# Editing a nanobody against a Chromatiaceae coiled-coil protein

The target is a coiled coil domain-containing protein from a Chromatiaceae bacterium, possibly just one domain of it. The binder is a nanobody (VHH).

Target sequence: MTTREEYLQKLKSQLDQWNADIKVLEGKAEEAQAQAAEEYHKQLDSLRSMRDDATKRYAEIQDATTDAWHEIMKATDRAWDAWIDAFTQARSKIAKDDK

Starting nanobody: QVQLQESGGGLVQAGGSLRLTCALSERNPNINALGWFRQPPGKEREFVASLRSFTGRTHYTDSVKGRFTISRDNAENTLYLQMNSLKTEDTAVYYCAAAFLARARRPEQYQYWGQGTQVTVSS

Predicted starting complex, target first:
Amino acid sequence: MTTREEYLQKLKSQLDQWNADIKVLEGKAEEAQAQAAEEYHKQLDSLRSMRDDATKRYAEIQDATTDAWHEIMKATDRAWDAWIDAFTQARSKIAKDDK
Amino acid sequence: QVQLQESGGGLVQAGGSLRLTCALSERNPNINALGWFRQPPGKEREFVASLRSFTGRTHYTDSVKGRFTISRDNAENTLYLQMNSLKTEDTAVYYCAAAFLARARRPEQYQYWGQGTQVTVSS
């Protein structure tokens, strides 16, 4: 079992990476023309929503009672794979577009 | 470029156990799933088990549930497959693999592959 502090450190590290990913995508949206920029902005809206949800879960786990934080962790873990895959797909699309 | 190297395969009698090991050459923060696949004789490569890097959540194909355990040692950057109660139908070449997607379950979703290790289960 992971301690709360270990879990929060892992979550914070991942959030920092996602914030960096969002900044890269924001730069791509600024450089893109017309329809391509529209696609980046739609993707950004989704990714920002997921980043915001994860940030909220971080705060909830940080503030939770000893009895409650494990349940919040379990719910966060169930959502986490979808968040990871959304950011992974975004990075993959950027790599394809750069070729 | 991460490289994967399997070991621990061999010949074992039905009911026996084997532990497969997969060494990863480097850490890659973009790898979000680790998995084991197998290719039985004359068949296509099929999913056996996966482990999600962040959550540690595991998933198994139905035919191995309760008998096989996927695990890892982060300090040694190593993936394991403990295979218990082996059956003749478990005979296959076993491959470890790594994916960028956390929910990768099909072989085409995995980016890095080992060379494979033969497991033969005799009756």

The site is mostly helical. Target residues D77, D81 and D85 form an acidic stripe, with I84 and T88 alongside, while Y7, K10, L11 and W80 offer a more hydrophobic patch. The starting nanobody rests F54 of CDR2 on that patch and forms salt bridges from R52 to target D81 and from R103 to target D85.

Numbering runs sequentially along each chain and follows no antibody scheme. All structures and outcomes here are computed predictions, with no assay behind them.

## 1. N32K and L101F

The first candidate combines N32K in CDR1 with L101F in CDR3, and it ranks worse than the start. Originally, N32 lies against target I84, and L101 covers target D85, T88 and Q89. Putting a charge beside isoleucine could be unfavorable, as could the bulkier ring, but the edited complex is too uncertain to show either effect.

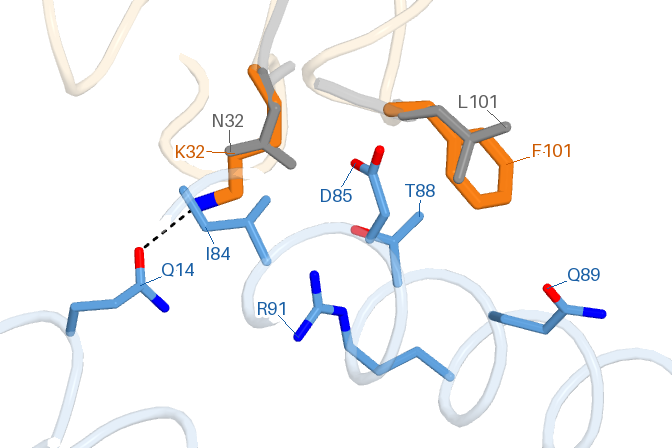
Binder edits N32K and L101F, with old side chains in gray, new ones in orange, and target residues including I84, D85, T88 and Q89 in blue. Only one of the repeated predictions is pictured each time, with dashes for its possible hydrogen bonds; the text goes by what most predictions agree on, which may be fewer bonds.

## 2. R57K, F100S and A102V

Applying R57K in CDR2 and F100S and A102V in CDR3 to the start gives a large predicted loss. R57 only grazes target D77 and R78, and F100 makes a backbone hydrogen bond to target T88. A102 fits against target D81 and I84, with a backbone hydrogen bond to D85. A branched valine may crowd that spot, though no reliable placement of the candidate is available to check this.

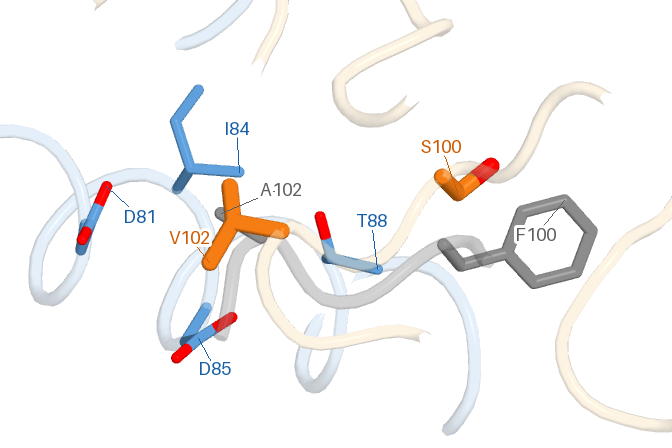
Binder edits A102V and F100S beside target D81, I84, D85 and T88.

## 3. T55P, F100W and R103D

With T55P, F100W and R103D, predicted affinity falls sharply. In the start, T55 of CDR2 touches target D77, while R103 of CDR3 lies along target D81 and A82 and pairs with D85. Aspartate at 103 would bring a negative charge to the acidic stripe, so repulsion is a reasonable suspect. Proline and tryptophan could also disturb their loops, and the new contacts cannot be assigned.

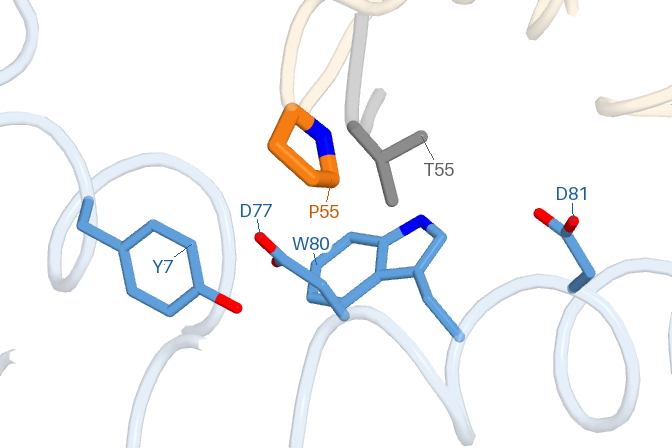
Binder edit T55P near target Y7, D77, W80 and D81.

## 4. F100Y and R103H

The pair F100Y and R103H is far inferior to the start by the score. Tyrosine merely adds a hydroxyl at 100, but histidine is shorter than arginine and mostly neutral, so it would struggle to replace the salt bridge to target D85. This is an inference from chemistry, since the model finds no convincing binding geometry.

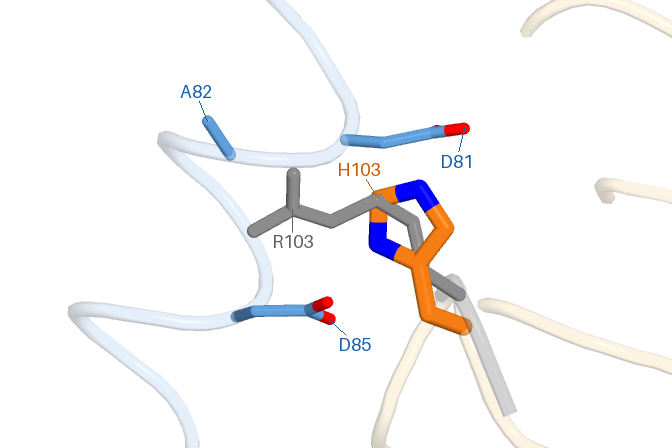
Binder edit R103H with target D81, A82 and D85.

## 5. R57D and F100D

Under R57D and F100D, the modelled interface deteriorates greatly, and the start remains the best design so far. R57 sits at the fringe near target D77, and F100 sits by target T88. Removing a positive charge and adding negative ones plausibly suits this acidic surface poorly, although where the aspartates end up is unresolved.

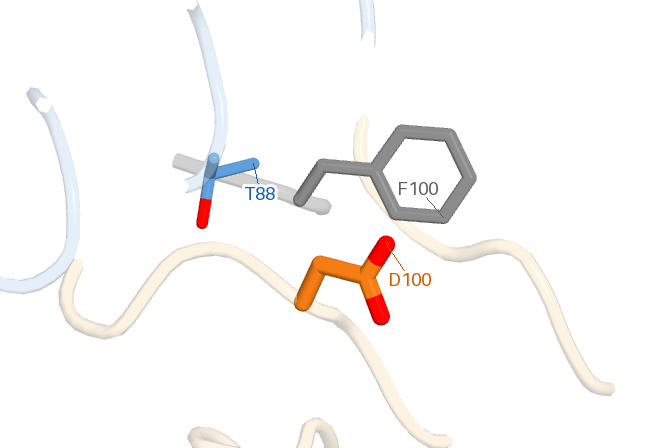
Binder edit F100D next to target T88.

## 6. F54W and T55H

With the neighboring CDR2 edits F54W and T55H, predicted affinity rises sharply, making this the best design so far. W54 keeps the phenylalanine's contacts with target Y7, K10, L11 and W80. It gains a hydrogen bond to target D77, while the backbone hydrogen bond to K10 is absent in this model. H55 stays against target D77 and adds a hydrogen bond to D81.

Both new rings carry an NH donor, which suits a place where a hydrophobic patch borders carboxylates. That may explain the gain, but the edits come together, so neither can take the credit alone. Both are carried forward.

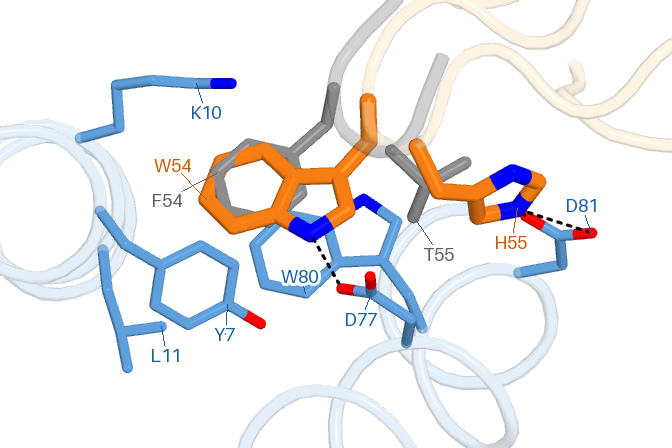
Binder edits F54W and T55H among target Y7, K10, L11, D77, W80 and D81.

## 7. N30G, N32P and H55N

Adding N30G, N32P and H55N produces a candidate that ranks far worse than candidate 6. Beforehand, N30 brushes target R91, N32 meets target I84, and H55 hydrogen-bonds to target D81. Asparagine may not reproduce the histidine's reach, and glycine and proline could reshape CDR1. The predicted complex is too unsettled to separate these possibilities.

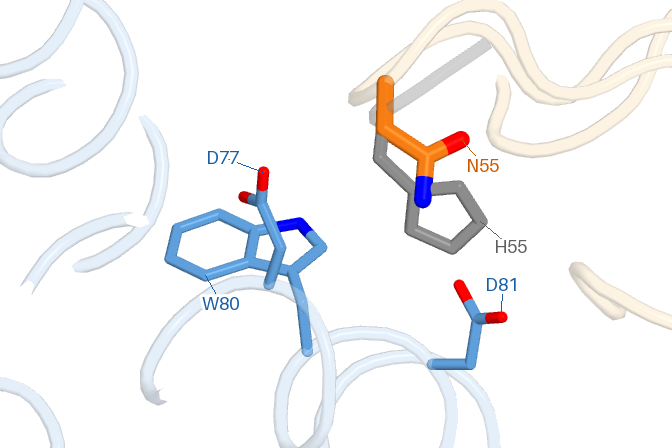
Binder edit H55N beside target D77, W80 and D81.

## 8. W54Y, F100L and L101F

The edits W54Y, F100L and L101F bring a large predicted loss against candidate 6. Y54 keeps target W80 but leaves Y7, K10 and L11 for D81 and I84, and its hydrogen bond switches from D77 to D81. Position 100 stays marginal, and F101 meets the same target residues as leucine did.

New contacts appear from binder H55, R57 and A102 to target W80, D77 and I84, respectively, without rescuing the design. Leaving much of the hydrophobic patch is the most visible change and a likely contributor.

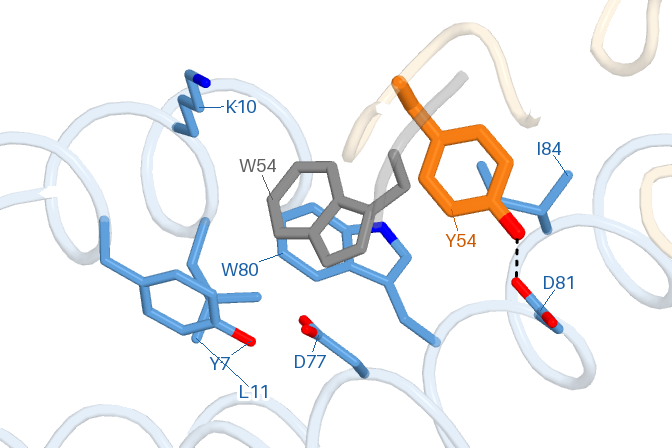
Binder edit W54Y with target Y7, K10, L11, D77, W80, D81 and I84.

## 9. N32R and A102S

Combining N32R with A102S makes predicted affinity fall steeply, so candidate 6 stays the best design so far. N32 adjoins target I84, while A102 lies against target D81 and makes a backbone hydrogen bond to D85. Both replacements are larger and more polar, which may be awkward at close quarters, but no trustworthy arrangement emerges to confirm it.

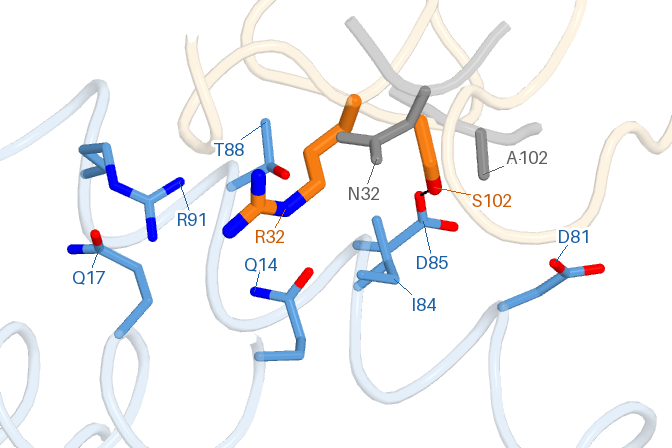
Binder edits A102S and N32R near target residues including D81, I84 and D85.

## 10. N28L, N30R and F100H

This candidate carries N28L and N30R in CDR1 plus F100H in CDR3, and it is superior to candidate 6 by the score. Where N30 only skimmed target R91, R30 lies against it and forms a salt bridge with target D21. Position 28 has no persistent target contact before or after, and H100 makes only glancing contact with target T88.

The salt bridge is the most plausible source of the gain, apparently outweighing the like charge of R91 nearby, though the other edits may contribute. All three are carried forward in the new best design so far.

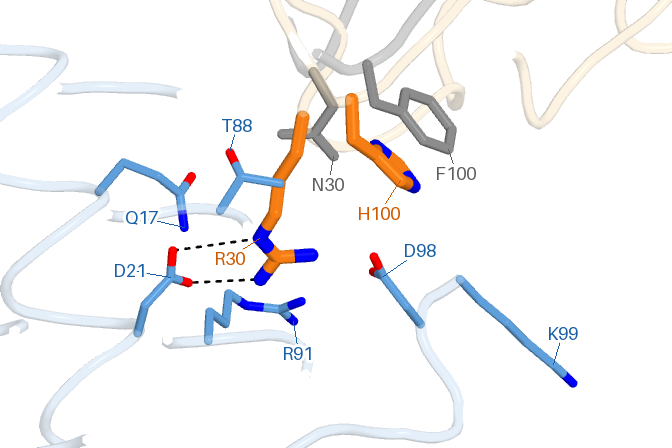
Binder edits N30R and F100H with target residues including D21, T88 and R91.

## 11. W54Y, L101F and Y112V

With W54Y, L101F and Y112V, the modelled interface deteriorates relative to candidate 10. In that design, W54 has both the hydrogen bond to target D77 and a backbone hydrogen bond to K10. Y54 loses these and the L11 contact, bonding to target Y7 instead, and binder H55 no longer rests against target D81.

In CDR3, F101 adds target Q89, and V112 gives up a faint contact with target K99. Binder H100 gains a backbone hydrogen bond to target T88 and A102 reaches target I84, but these additions seem not to offset the CDR2 losses.

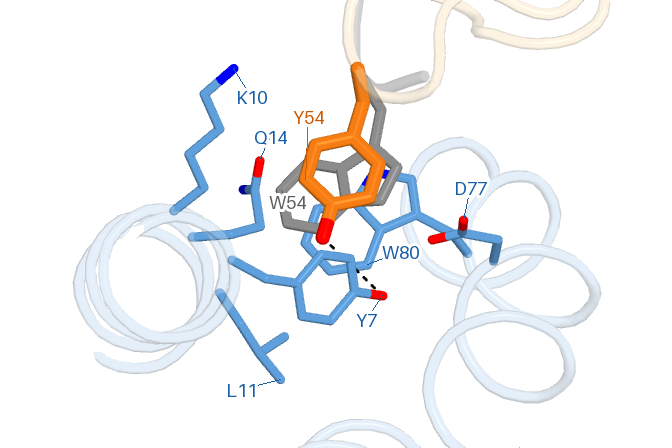
Binder edit W54Y beside target Y7, K10, L11, Q14, D77 and W80.

## 12. R57Y, R103K and Y112Q

The combination R57Y, R103K and Y112Q ranks worse than candidate 10. K103 retains contact with target D81 and the backbone hydrogen bond to D85, but loses A82 and the D85 salt bridge. Positions 57 and 112 lose their slight contacts with target D77 and K99. Lysine preserves the charge, so arginine's reach and forked hydrogen-bonding group may be what matters at 103.

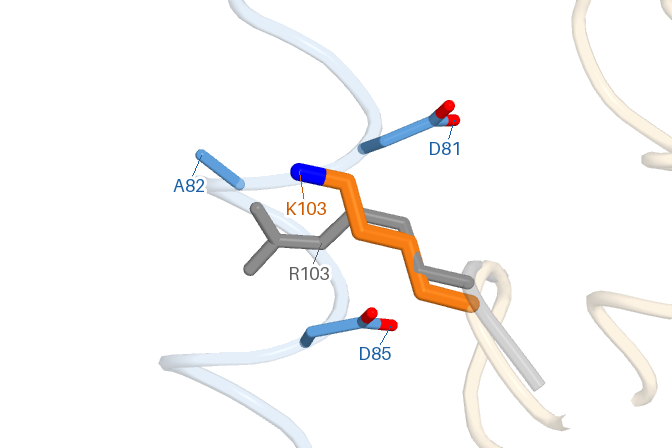
Binder edit R103K alongside target D81, A82 and D85.

## 13. L101A and R103Y

Making L101A and R103Y leaves the candidate far inferior by the score. In the best design so far, L101 covers target D85 and T88, and R103 pairs with D85. Alanine offers much less packing surface, and tyrosine cannot supply a positive charge. Both could weaken the hold of CDR3, although the resulting complex is too poorly defined to inspect.

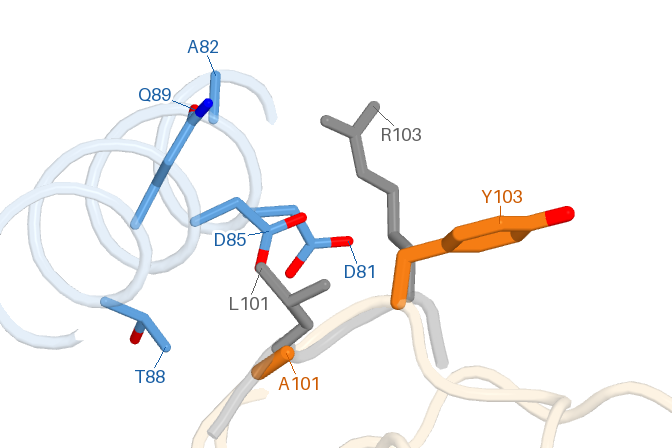
Binder edits R103Y and L101A with target D81, A82, D85, T88 and Q89.

## 14. R30N and R103K

Pairing the reversal R30N with R103K lowers predicted affinity. N30 still contacts target R91 but has no salt bridge to D21, and K103 again loses target A82 and the D85 salt bridge. The result fits a useful role for both arginines without showing how much each contributes.

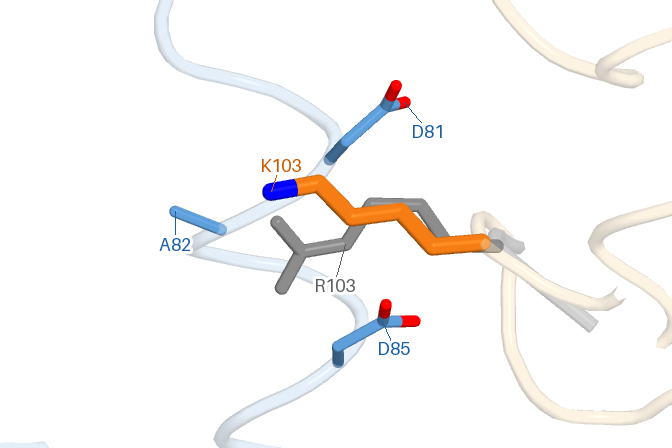
Binder edit R103K near target D81, A82 and D85.

## 15. P29G and L101V

Together, P29G and L101V give a predicted loss against candidate 10. P29 in CDR1 rests on target K99, and glycine loses that contact while probably loosening the loop. V101 still reaches target D85 and T88, so the contacts reveal no clear cost of the shorter side chain.

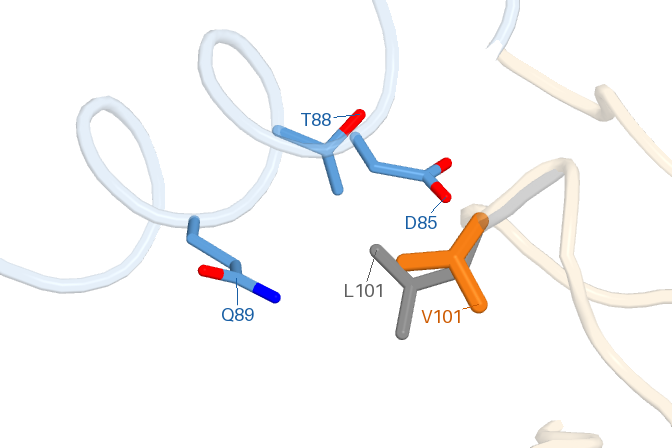
Binder edit L101V beside target D85, T88 and Q89.

## 16. W54Y and L101F

With just W54Y and L101F, the candidate ranks worse than candidate 10. Y54 keeps target K10 and W80 but loses Y7, L11 and the hydrogen bonds to K10 and D77. F101 adds target Q89, and binder A102 picks up target I84. Tyrosine covers less of the patch in every candidate that has it, which suggests a cause, but it always comes with L101F, so their effects cannot be separated.

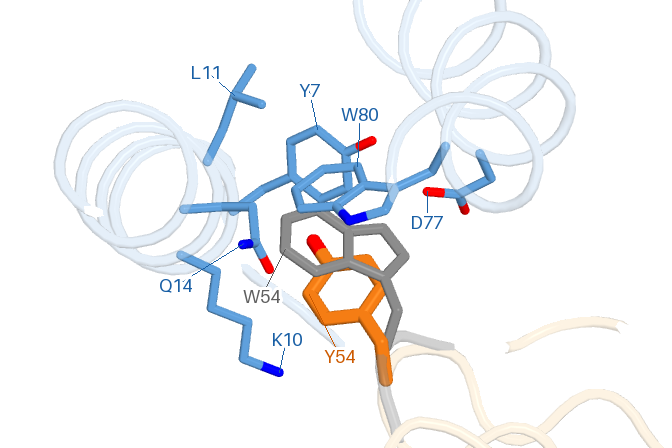
Binder edit W54Y among target Y7, K10, L11, Q14, D77 and W80.

## The resulting design

Candidate 10 is the best overall, carrying N28L, N30R, F54W, T55H and F100H. It ranks far better than the start, and its interface is predicted with moderate confidence.

Final nanobody: QVQLQESGGGLVQAGGSLRLTCALSERLPRINALGWFRQPPGKEREFVASLRSWHGRTHYTDSVKGRFTISRDNAENTLYLQMNSLKTEDTAVYYCAAAHLARARRPEQYQYWGQGTQVTVSS

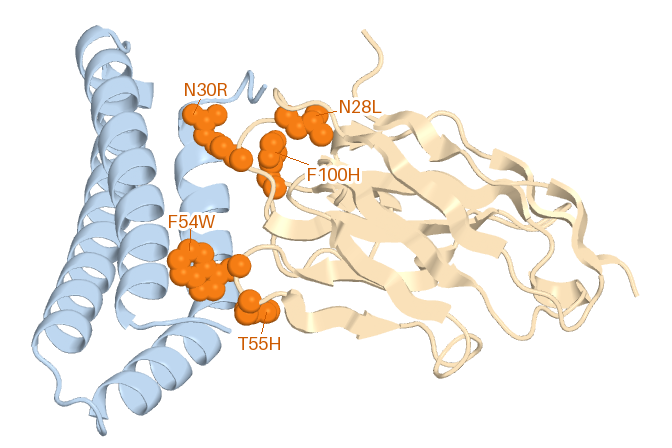
The whole final complex, with the target in pale blue, the binder in pale orange, and side chains that differ from the start as orange spheres.

## What this target wants from a binder

In CDR2, the predictions favor rings that can both pack and donate hydrogen bonds. Binder W54 spans target Y7, K10, L11 and W80 while bonding to D77, and binder H55 bonds to target D81.

They also favor arginines facing the target's aspartates: R30 at D21, R103 at D85, and R52, which is never varied, at D81. Around these, the preferred design keeps P29 against target K99, a small N32 by I84, an aliphatic L101 over D85 and T88, and a compact A102 whose backbone bonds to D85. Binder L28 and H100 have no clear interface role.

The edits to avoid are inferred from combinations, so each is tentative. The predictions disfavor acidic residues near the acidic stripe, replacing R103 even with lysine, tyrosine at 54 paired with phenylalanine at 101, long basic residues at 32, and larger side chains at 102.